User: The target is the NodB homology domain of peptidoglycan-N-acetylglucosamine deacetylase PgdA from Listeria monocytogenes serotype 1/2a.

Target sequence: KRIALTFDDGPSSSVTPGVLDTLKRHNVKATFFVLGSSVIQNPGLVKRELEEGHQVGSHSWDHPQLTKQSTQEVYNQILKTQKAVFDQTGYFPTTMRPPYGAVNKQVAEEIGLPIIQWSVDTEDWKYRNAGIVTKKVLAGATDGAIVLMHDIHKTTAASLDTTLTKLKSQGYEFV

Starting nanobody, numbered sequentially along the chain: EVQLLESGGGEVQPGGSLRLSCAASGFDLSEALSSWYRQAPGKQREWVSVINSSGRIQYAESVKGRFTISRDNAKNTLYLQMSSLRAEDTAVYYCTSLPELEGNSDDFALYWGQGTLVTVKP

Folding the sequences together gives this model.
Amino acid sequence: KRIALTFDDGPSSSVTPGVLDTLKRHNVKATFFVLGSSVIQNPGLVKRELEEGHQVGSHSWDHPQLTKQSTQEVYNQILKTQKAVFDQTGYFPTTMRPPYGAVNKQVAEEIGLPIIQWSVDTEDWKYRNAGIVTKKVLAGATDGAIVLMHDIHKTTAASLDTTLTKLKSQGYEFV
Amino acid sequence: EVQLLESGGGEVQPGGSLRLSCAASGFDLSEALSSWYRQAPGKQREWVSVINSSGRIQYAESVKGRFTISRDNAKNTLYLQMSSLRAEDTAVYYCTSLPELEGNSDDFALYWGQGTLVTVKP
Repeated sequence: KRIALTFDDGPSSSVTPGVLDTLKRHNVKATFFVLGSSVIQNPGLVKRELEEGHQVGSHSWDHPQLTKQSTQEVYNQILKTQKAVFDQTGYFPTTMRPPYGAVNKQVAEEIGLPIIQWSVDTEDWKYRNAGIVTKKVLAGATDGAIVLMHDIHKTTAASLDTTLTKLKSQGYEFV
Repeated sequence: EVQLLESGGGEVQPGGSLRLSCAASGFDLSEALSSWYRQAPGKQREWVSVINSSGRIQYAESVKGRFTISRDNAKNTLYLQMSSLRAEDTAVYYCTSLPELEGNSDDFALYWGQGTLVTVKP
């Protein structure tokens, strides 16, 4: 069984290192959809994500709803973030997750990258509770699940050790 | 004021080579992140290659080993040397450029050229 753990809105200097530490202890790889503005404000963390074997995608520059933006604004949101990551790491992101998951046909064409949504929403931003995050991941876990979390909440980071232990005991591989 | 003008497209046999040029005016390419994109008929526009101000380069997997991006700062021109061309490389090729940005000081519009058509005969 395969599951993908994904983290939006980072990197965060106060949270992302702990997420990475826990993933490393468990020998687990994940995907980070980063905000370009956060990449600039927190240099070095995306490079660490890549060096430790994680995937990195774009989550726009500063998190607008892309379906409400002009074509030029969508292009800017995508390329500015790709540039920020590329300048720091030498890697040019080729996937993206739209803010709010909001996309239509025109915006998808303007983005021009594979769009990654999710099947399990932990609502970690809402509940701010490590036990609830773990429960929601385990309740939604199935082969091929894509889990949405945010590496800007300490409660999300606190949930990971238990979540990874339980998912491994259920026979999941992390992709 | 900013202009990107592509040239060098044309018809070529499979296995052939072409060099695309993108002449920039209104800004200094040495200070910018610049890219090539392409769009085949009926397909979504796709990224091909990128070079940044420090000279770092990356290629899309589909062109790695066959295409070479380069920049001539004295001529303010971006190049894409294409070799071992295949039918799937047929597309309109666009250059783009984005000057270096400080994190919160400026928004720059991404500039696109008008494109140059590359046709690889079946």

Advisor: Every structure and every effect on binding described here comes from computation, not from measurement.

User: The first design changes leucine 110 to glutamate in the binder's CDR3. The leucine rests against target Tyr75 and Leu79, and its backbone hydrogen-bonds to Gln72 and Asn76. What happens?

Advisor: The change is predicted to be harmful, so the starting nanobody remains the current lead. Glu110 still meets target Tyr75 and Leu79 and bonds to the Asn76 backbone, but both original bonds disappear. A charge probably sits poorly on this hydrophobic patch.

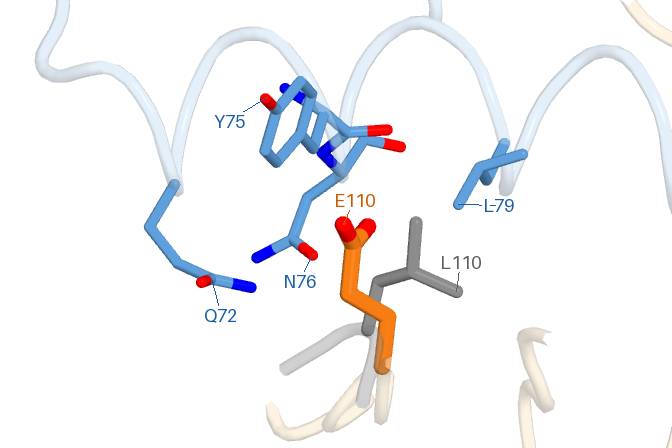
Leucine 110 to glutamate, with the old side chain gray, the new one orange, and target Gln72, Tyr75, Asn76 and Leu79 blue. The close-ups each come from a single predicted structure, whose polar contacts are dashed; the discussion ignores those that don't recur across predictions.

User: What about glutamine 58 to isoleucine in CDR2, with phenylalanine 108 to histidine in CDR3? Gln58 lies against target Phe86, Tyr91 and Phe92 and bonds to the Phe92 backbone, while Phe108's backbone bonds to target Asn76.

Advisor: This design is predicted to bind far worse. It cannot be placed reliably on the target, so neither change can be singled out.

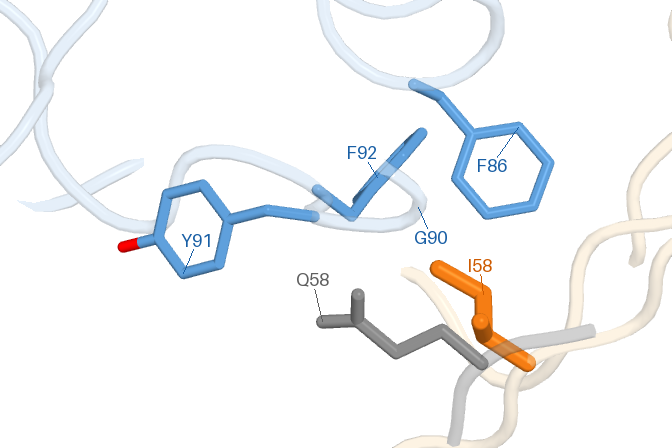
Glutamine 58 to isoleucine, with target Phe86, Tyr91 and Phe92.

User: Suppose we change leucine 110 to tyrosine, where the binder meets target Tyr75 and Leu79.

Advisor: That is predicted to be harmless but no improvement, and it is not kept. Tyr110 only grazes target Gln72. The binder shifts, and new contacts, including a salt bridge from its Asp106 to target Lys80, may offset the lost packing.

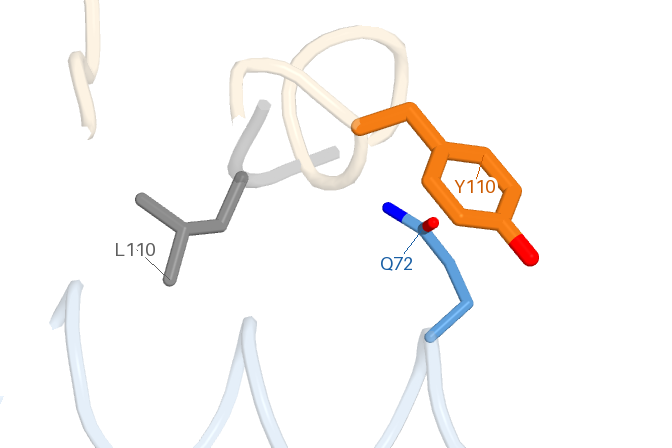
Leucine 110 to tyrosine near target Gln72, with the old binder overlaid on the new pose.

User: Next come leucine 98 to phenylalanine and phenylalanine 108 to tyrosine, both in CDR3. Leu98 touches target Leu79, Lys80 and Lys83, and Phe108 has its backbone bond to target Asn76.

Advisor: Together they are predicted to be very helpful, and this design becomes the current lead. Phe98 lies against target Asn76, Leu79 and Lys80, while Tyr108 keeps the backbone bond and also reaches target Lys80. The rings plausibly cover this helix more fully, though this comparison cannot divide the credit.

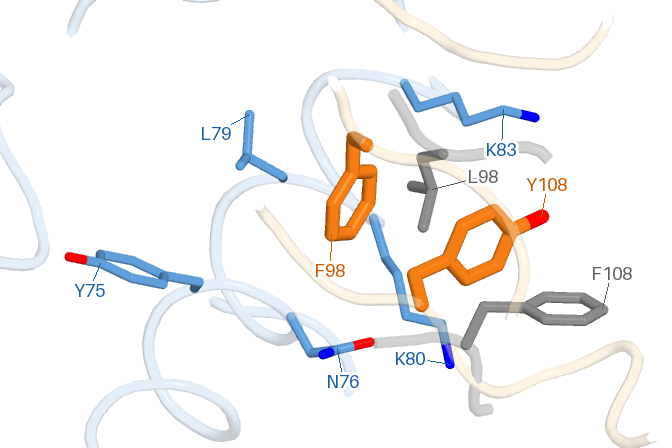
Leucine 98 to phenylalanine and phenylalanine 108 to tyrosine, with target Asn76, Leu79, Lys80 and Lys83.

User: How does asparagine 52 to histidine fare alongside tyrosine 108 to glutamine? Asn52, in CDR2, touches target Phe86 and hydrogen-bonds to Asp87, while binder Tyr108 contacts target Asn76 and Lys80.

Advisor: The pair is predicted to be very harmful and is dropped. No dependable binding arrangement emerges, so the cause could lie at either position or both.

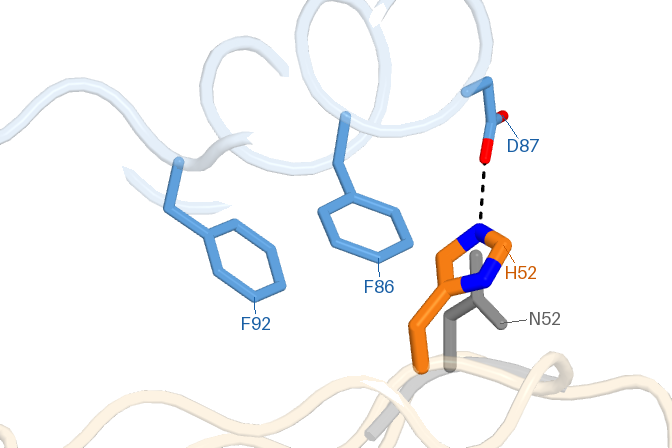
Asparagine 52 to histidine, with target Phe86, Asp87 and Phe92.

User: And leucine 110 to serine? In the current lead, this leucine touches target Tyr75 and Leu79, with a backbone bond to Gln72.

Advisor: The serine version is predicted to bind worse, so leucine stays. Ser110 retains the bond and the contact with target Tyr75 but loses Leu79. It is probably too short and polar to cover the patch.

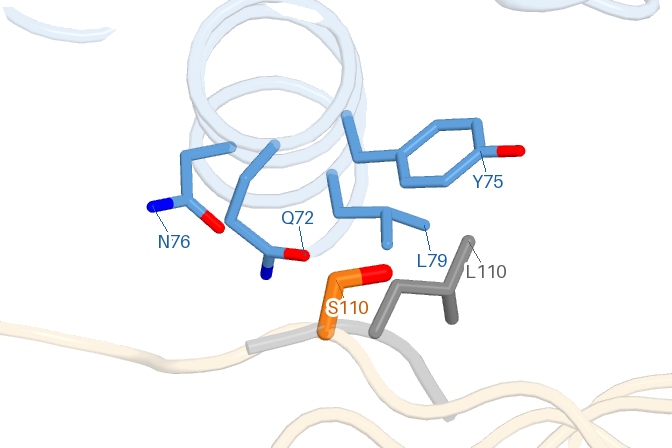
Leucine 110 to serine, with target Gln72, Tyr75, Asn76 and Leu79.

User: What if we return phenylalanine 98 to leucine, keeping binder Tyr108? The phenylalanine sits on target Asn76, Leu79 and Lys80.

Advisor: Reverting is predicted to be strongly harmful. Of those target residues, Leu98 holds only Leu79. This isolates binder Phe98 as an important part of the current lead, likely because its broad ring spans more of the helix.

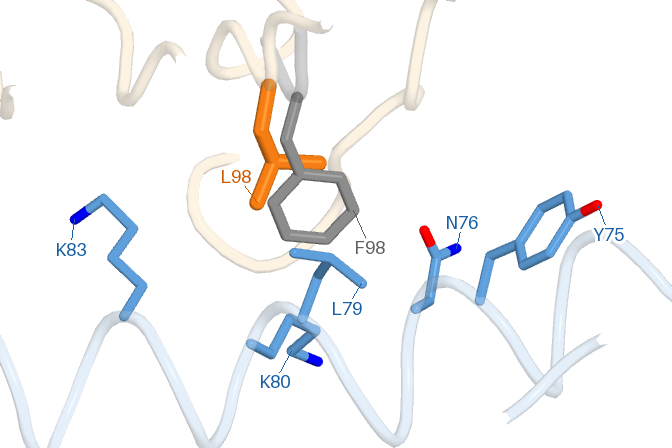
Phenylalanine 98 to leucine, with target Asn76, Leu79 and Lys80.

User: Take asparagine 52 to methionine alone, replacing the binder side chain that meets target Phe86 and Asp87.

Advisor: That design is predicted to bind much worse, and its position on the target is uncertain. Methionine's side chain cannot donate a hydrogen bond to target Asp87, which may matter, but there are no trustworthy contacts to confirm it.

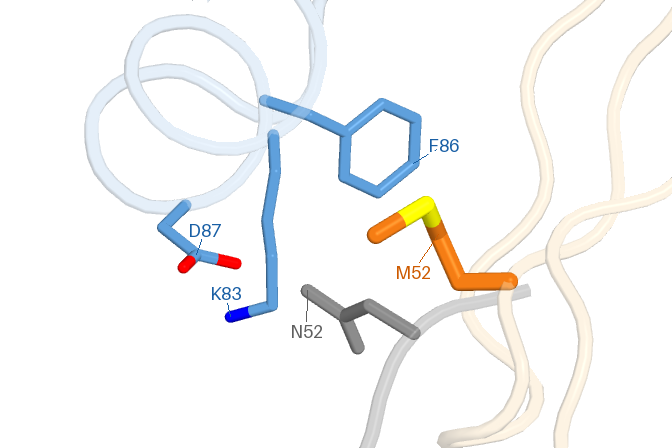
Asparagine 52 to methionine, with target Lys83, Phe86 and Asp87.

User: What does glutamine 58 to glycine do? The glutamine still touches target Phe86, Tyr91 and Phe92 and bonds to the Phe92 backbone.

Advisor: It is predicted to be helpful, and Gly58 joins Phe98 and Tyr108 in the current lead. The glycine scarcely reaches target Phe86, and the backbone bond to target Gln72 passes from binder Leu110 to Tyr108. These contacts do not explain the gain, though removing the side chain might let the binder settle more comfortably.

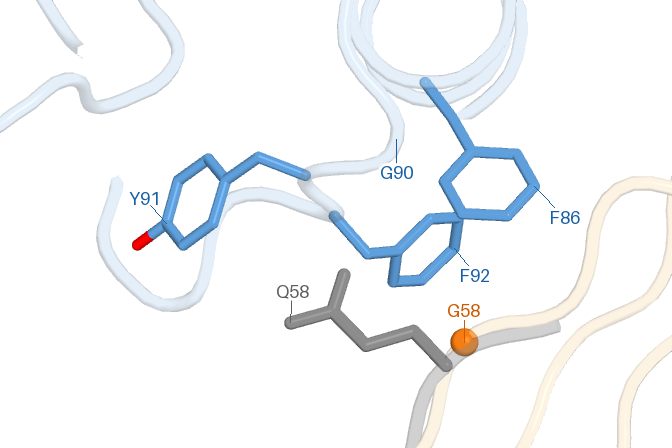
Glutamine 58 to glycine, with target Phe86, Tyr91 and Phe92.

User: Now consider aspartate 106 to glutamate with tyrosine 108 to aspartate, in CDR3. Asp106's backbone bonds to target Lys80. Binder Tyr108 leans on target Lys80 and Lys83, with backbone bonds to Gln72 and Asn76.

Advisor: The combination is predicted to be very harmful. Glu106 makes no lasting contact, and Asp108 merely brushes target Asn76 and Lys80. Acids near lysines might seem attractive, but a ring against the lysines' hydrocarbon stems may be worth more. The two changes are not separated here.

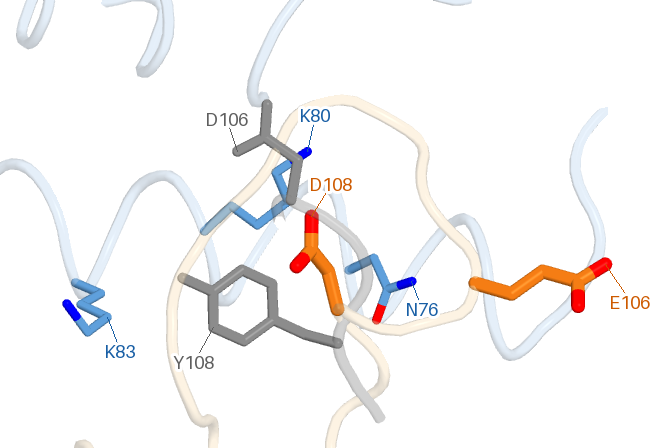
Tyrosine 108 to aspartate and aspartate 106 to glutamate, with target Asn76, Lys80 and Lys83.

User: How about leucine 29 to isoleucine in CDR1? The leucine has no consistent contact with the target.

Advisor: The swap is predicted to be neutral, leaving the current lead in place. Ile29 also stays off the target, so little effect from such a similar side chain makes sense.

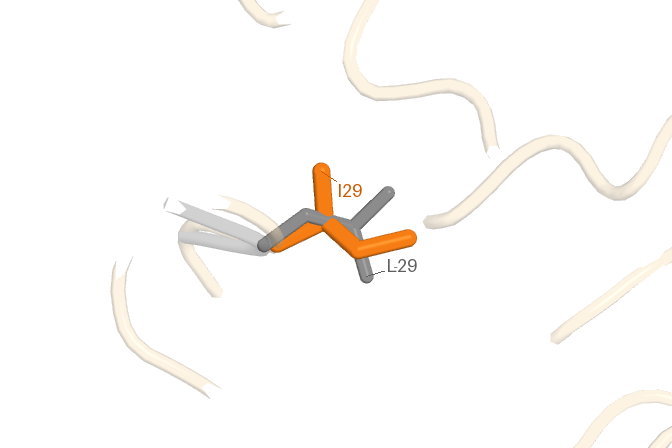
Leucine 29 to isoleucine, with no target residue near enough to draw.

User: With binder Gly58 present, what comes of changing phenylalanine 98 to leucine? The ring still covers target Asn76, Leu79 and Lys80.

Advisor: Again the leucine design is predicted to bind far worse. Leu98 reaches target Leu79, Lys80 and Lys83 but misses Asn76, and binder Tyr108 loses its backbone bonds to target Gln72 and Asn76. The phenylalanine may therefore help position the rest of CDR3.

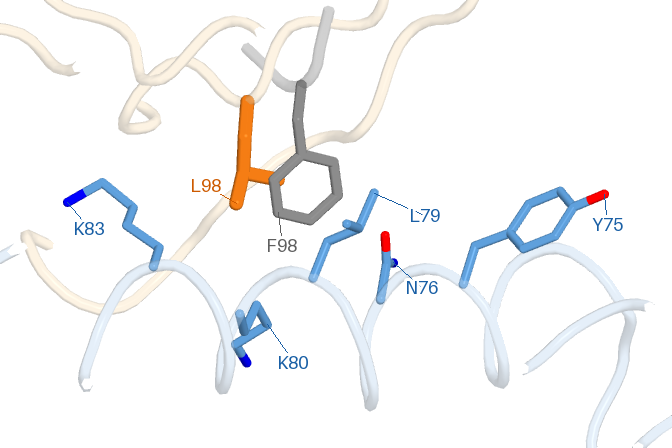
Phenylalanine 98 to leucine, with target Asn76, Leu79, Lys80 and Lys83.

User: And phenylalanine 98 to tyrosine, starting from those same contacts?

Advisor: This one is predicted to be harmless, with no gain, so phenylalanine is retained. Tyr98 rests on target Leu79 and Lys80 and hydrogen-bonds to Asn76, while binder Tyr108 loses its backbone bonds and its contact with target Lys80. The aromatic ring seems to be what position 98 needs.

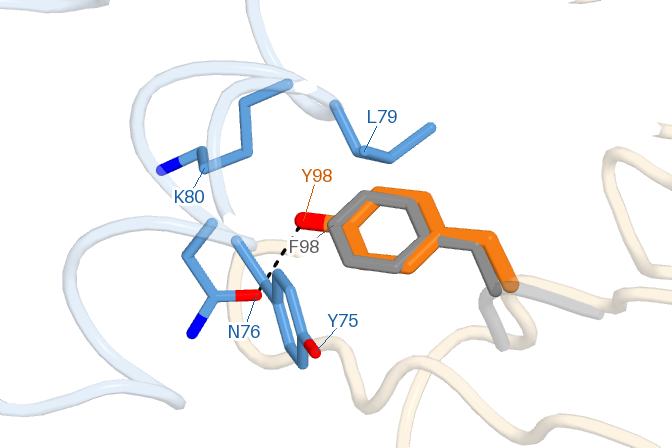
Phenylalanine 98 to tyrosine, with target Asn76, Leu79 and Lys80.

User: In CDR2, what about arginine 56 to isoleucine with glycine 58 to methionine? Arg56 bonds to the backbone of target Phe86 and Asp87 and touches Phe86 and Gly90. Binder Gly58 just skims target Phe86.

Advisor: The design is predicted to bind worse and is set aside. Ile56 keeps only the packing against target Phe86, while Met58 covers target Phe86, Tyr91 and Phe92. Losing the arginine's hydrogen bonds, refilling position 58, or both could be responsible.

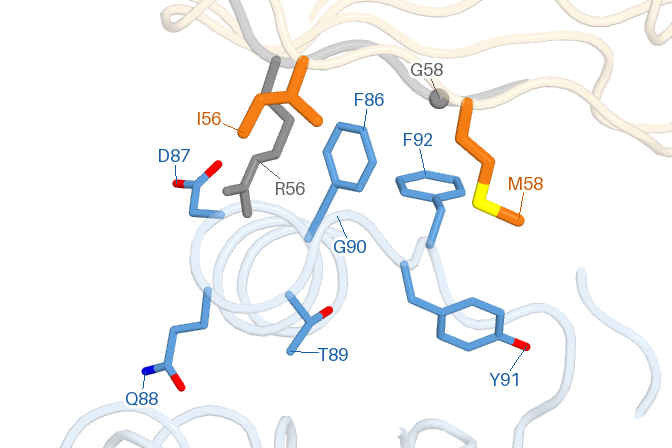
Arginine 56 to isoleucine and glycine 58 to methionine, with target Phe86, Asp87, Gly90, Tyr91 and Phe92.

User: Another design pairs valine 50 to isoleucine with leucine 110 to phenylalanine. Val50, in CDR2, sits against target Phe86 and Phe92, and binder Leu110 against target Tyr75 and Leu79. How does it do?

Advisor: These changes are predicted to be strongly harmful. Both new side chains keep the same partners, so the contacts offer little explanation. Extra bulk at either site may disturb the fit.

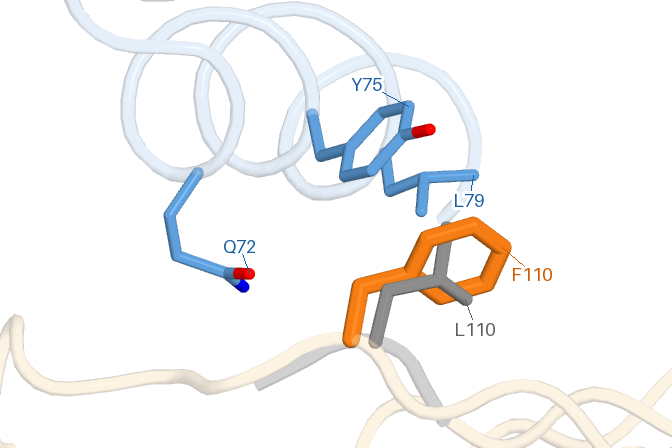
Leucine 110 to phenylalanine, with target Gln72, Tyr75 and Leu79.

User: What happens with alanine 109 to tyrosine in CDR3? The alanine makes only a glancing contact with target Gln72.

Advisor: This design is predicted to bind better and becomes the current lead. Tyr109 settles against target Gln72, whose hydrogen bond moves from the backbone of binder Tyr108 to that of Leu110. The larger side chain probably uses surface that alanine leaves uncovered.

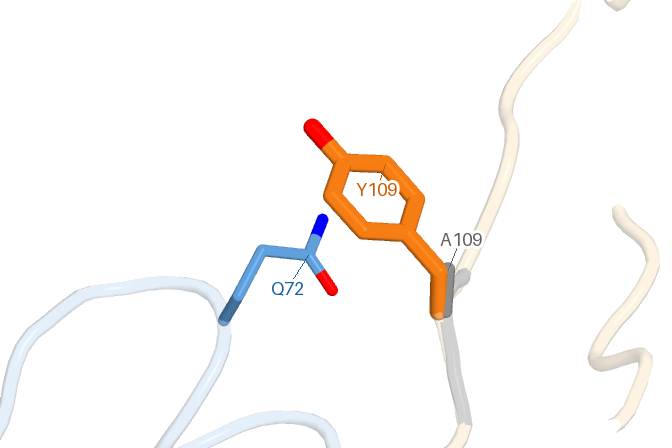
Alanine 109 to tyrosine, with target Gln72.

User: Which design is best overall, and what does this target want from a binder?

Advisor: The best carries glutamine 58 to glycine, leucine 98 to phenylalanine, phenylalanine 108 to tyrosine and alanine 109 to tyrosine. It is predicted to bind far better than the start, with a confidently modelled interface.

Its sequence: EVQLLESGGGEVQPGGSLRLSCAASGFDLSEALSSWYRQAPGKQREWVSVINSSGRIGYAESVKGRFTISRDNAKNTLYLQMSSLRAEDTAVYYCTSFPELEGNSDDYYLYWGQGTLVTVKP

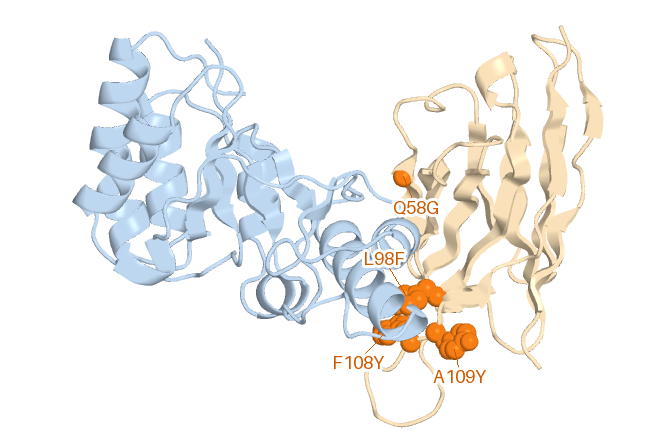
The whole final complex, with the target pale blue, the binder pale orange and side chains that differ from the start as orange spheres.

Along the target helix from Gln72 to Lys83, the predictions favor aromatic side chains in CDR3: phenylalanine or tyrosine at 98, tyrosine at 109 and, less certainly, tyrosine at 108. Leucine at binder position 110 suits target Tyr75 and Leu79.

Around target Phe86, Asp87 and Phe92, they favor keeping binder Val50 for hydrophobic packing, Asn52 and Arg56 for hydrogen bonds, and glycine at 58, although positions 50 and 56 are never changed alone. The binder's Leu33, Trp47 and Trp112 add packing but are untested.

The predictions argue against leucine at binder position 98, methionine at 52, and glutamate or serine at 110. They also disfavor enlarging 50 and 110 together, and the paired changes that put histidine, glutamine or aspartate at 108.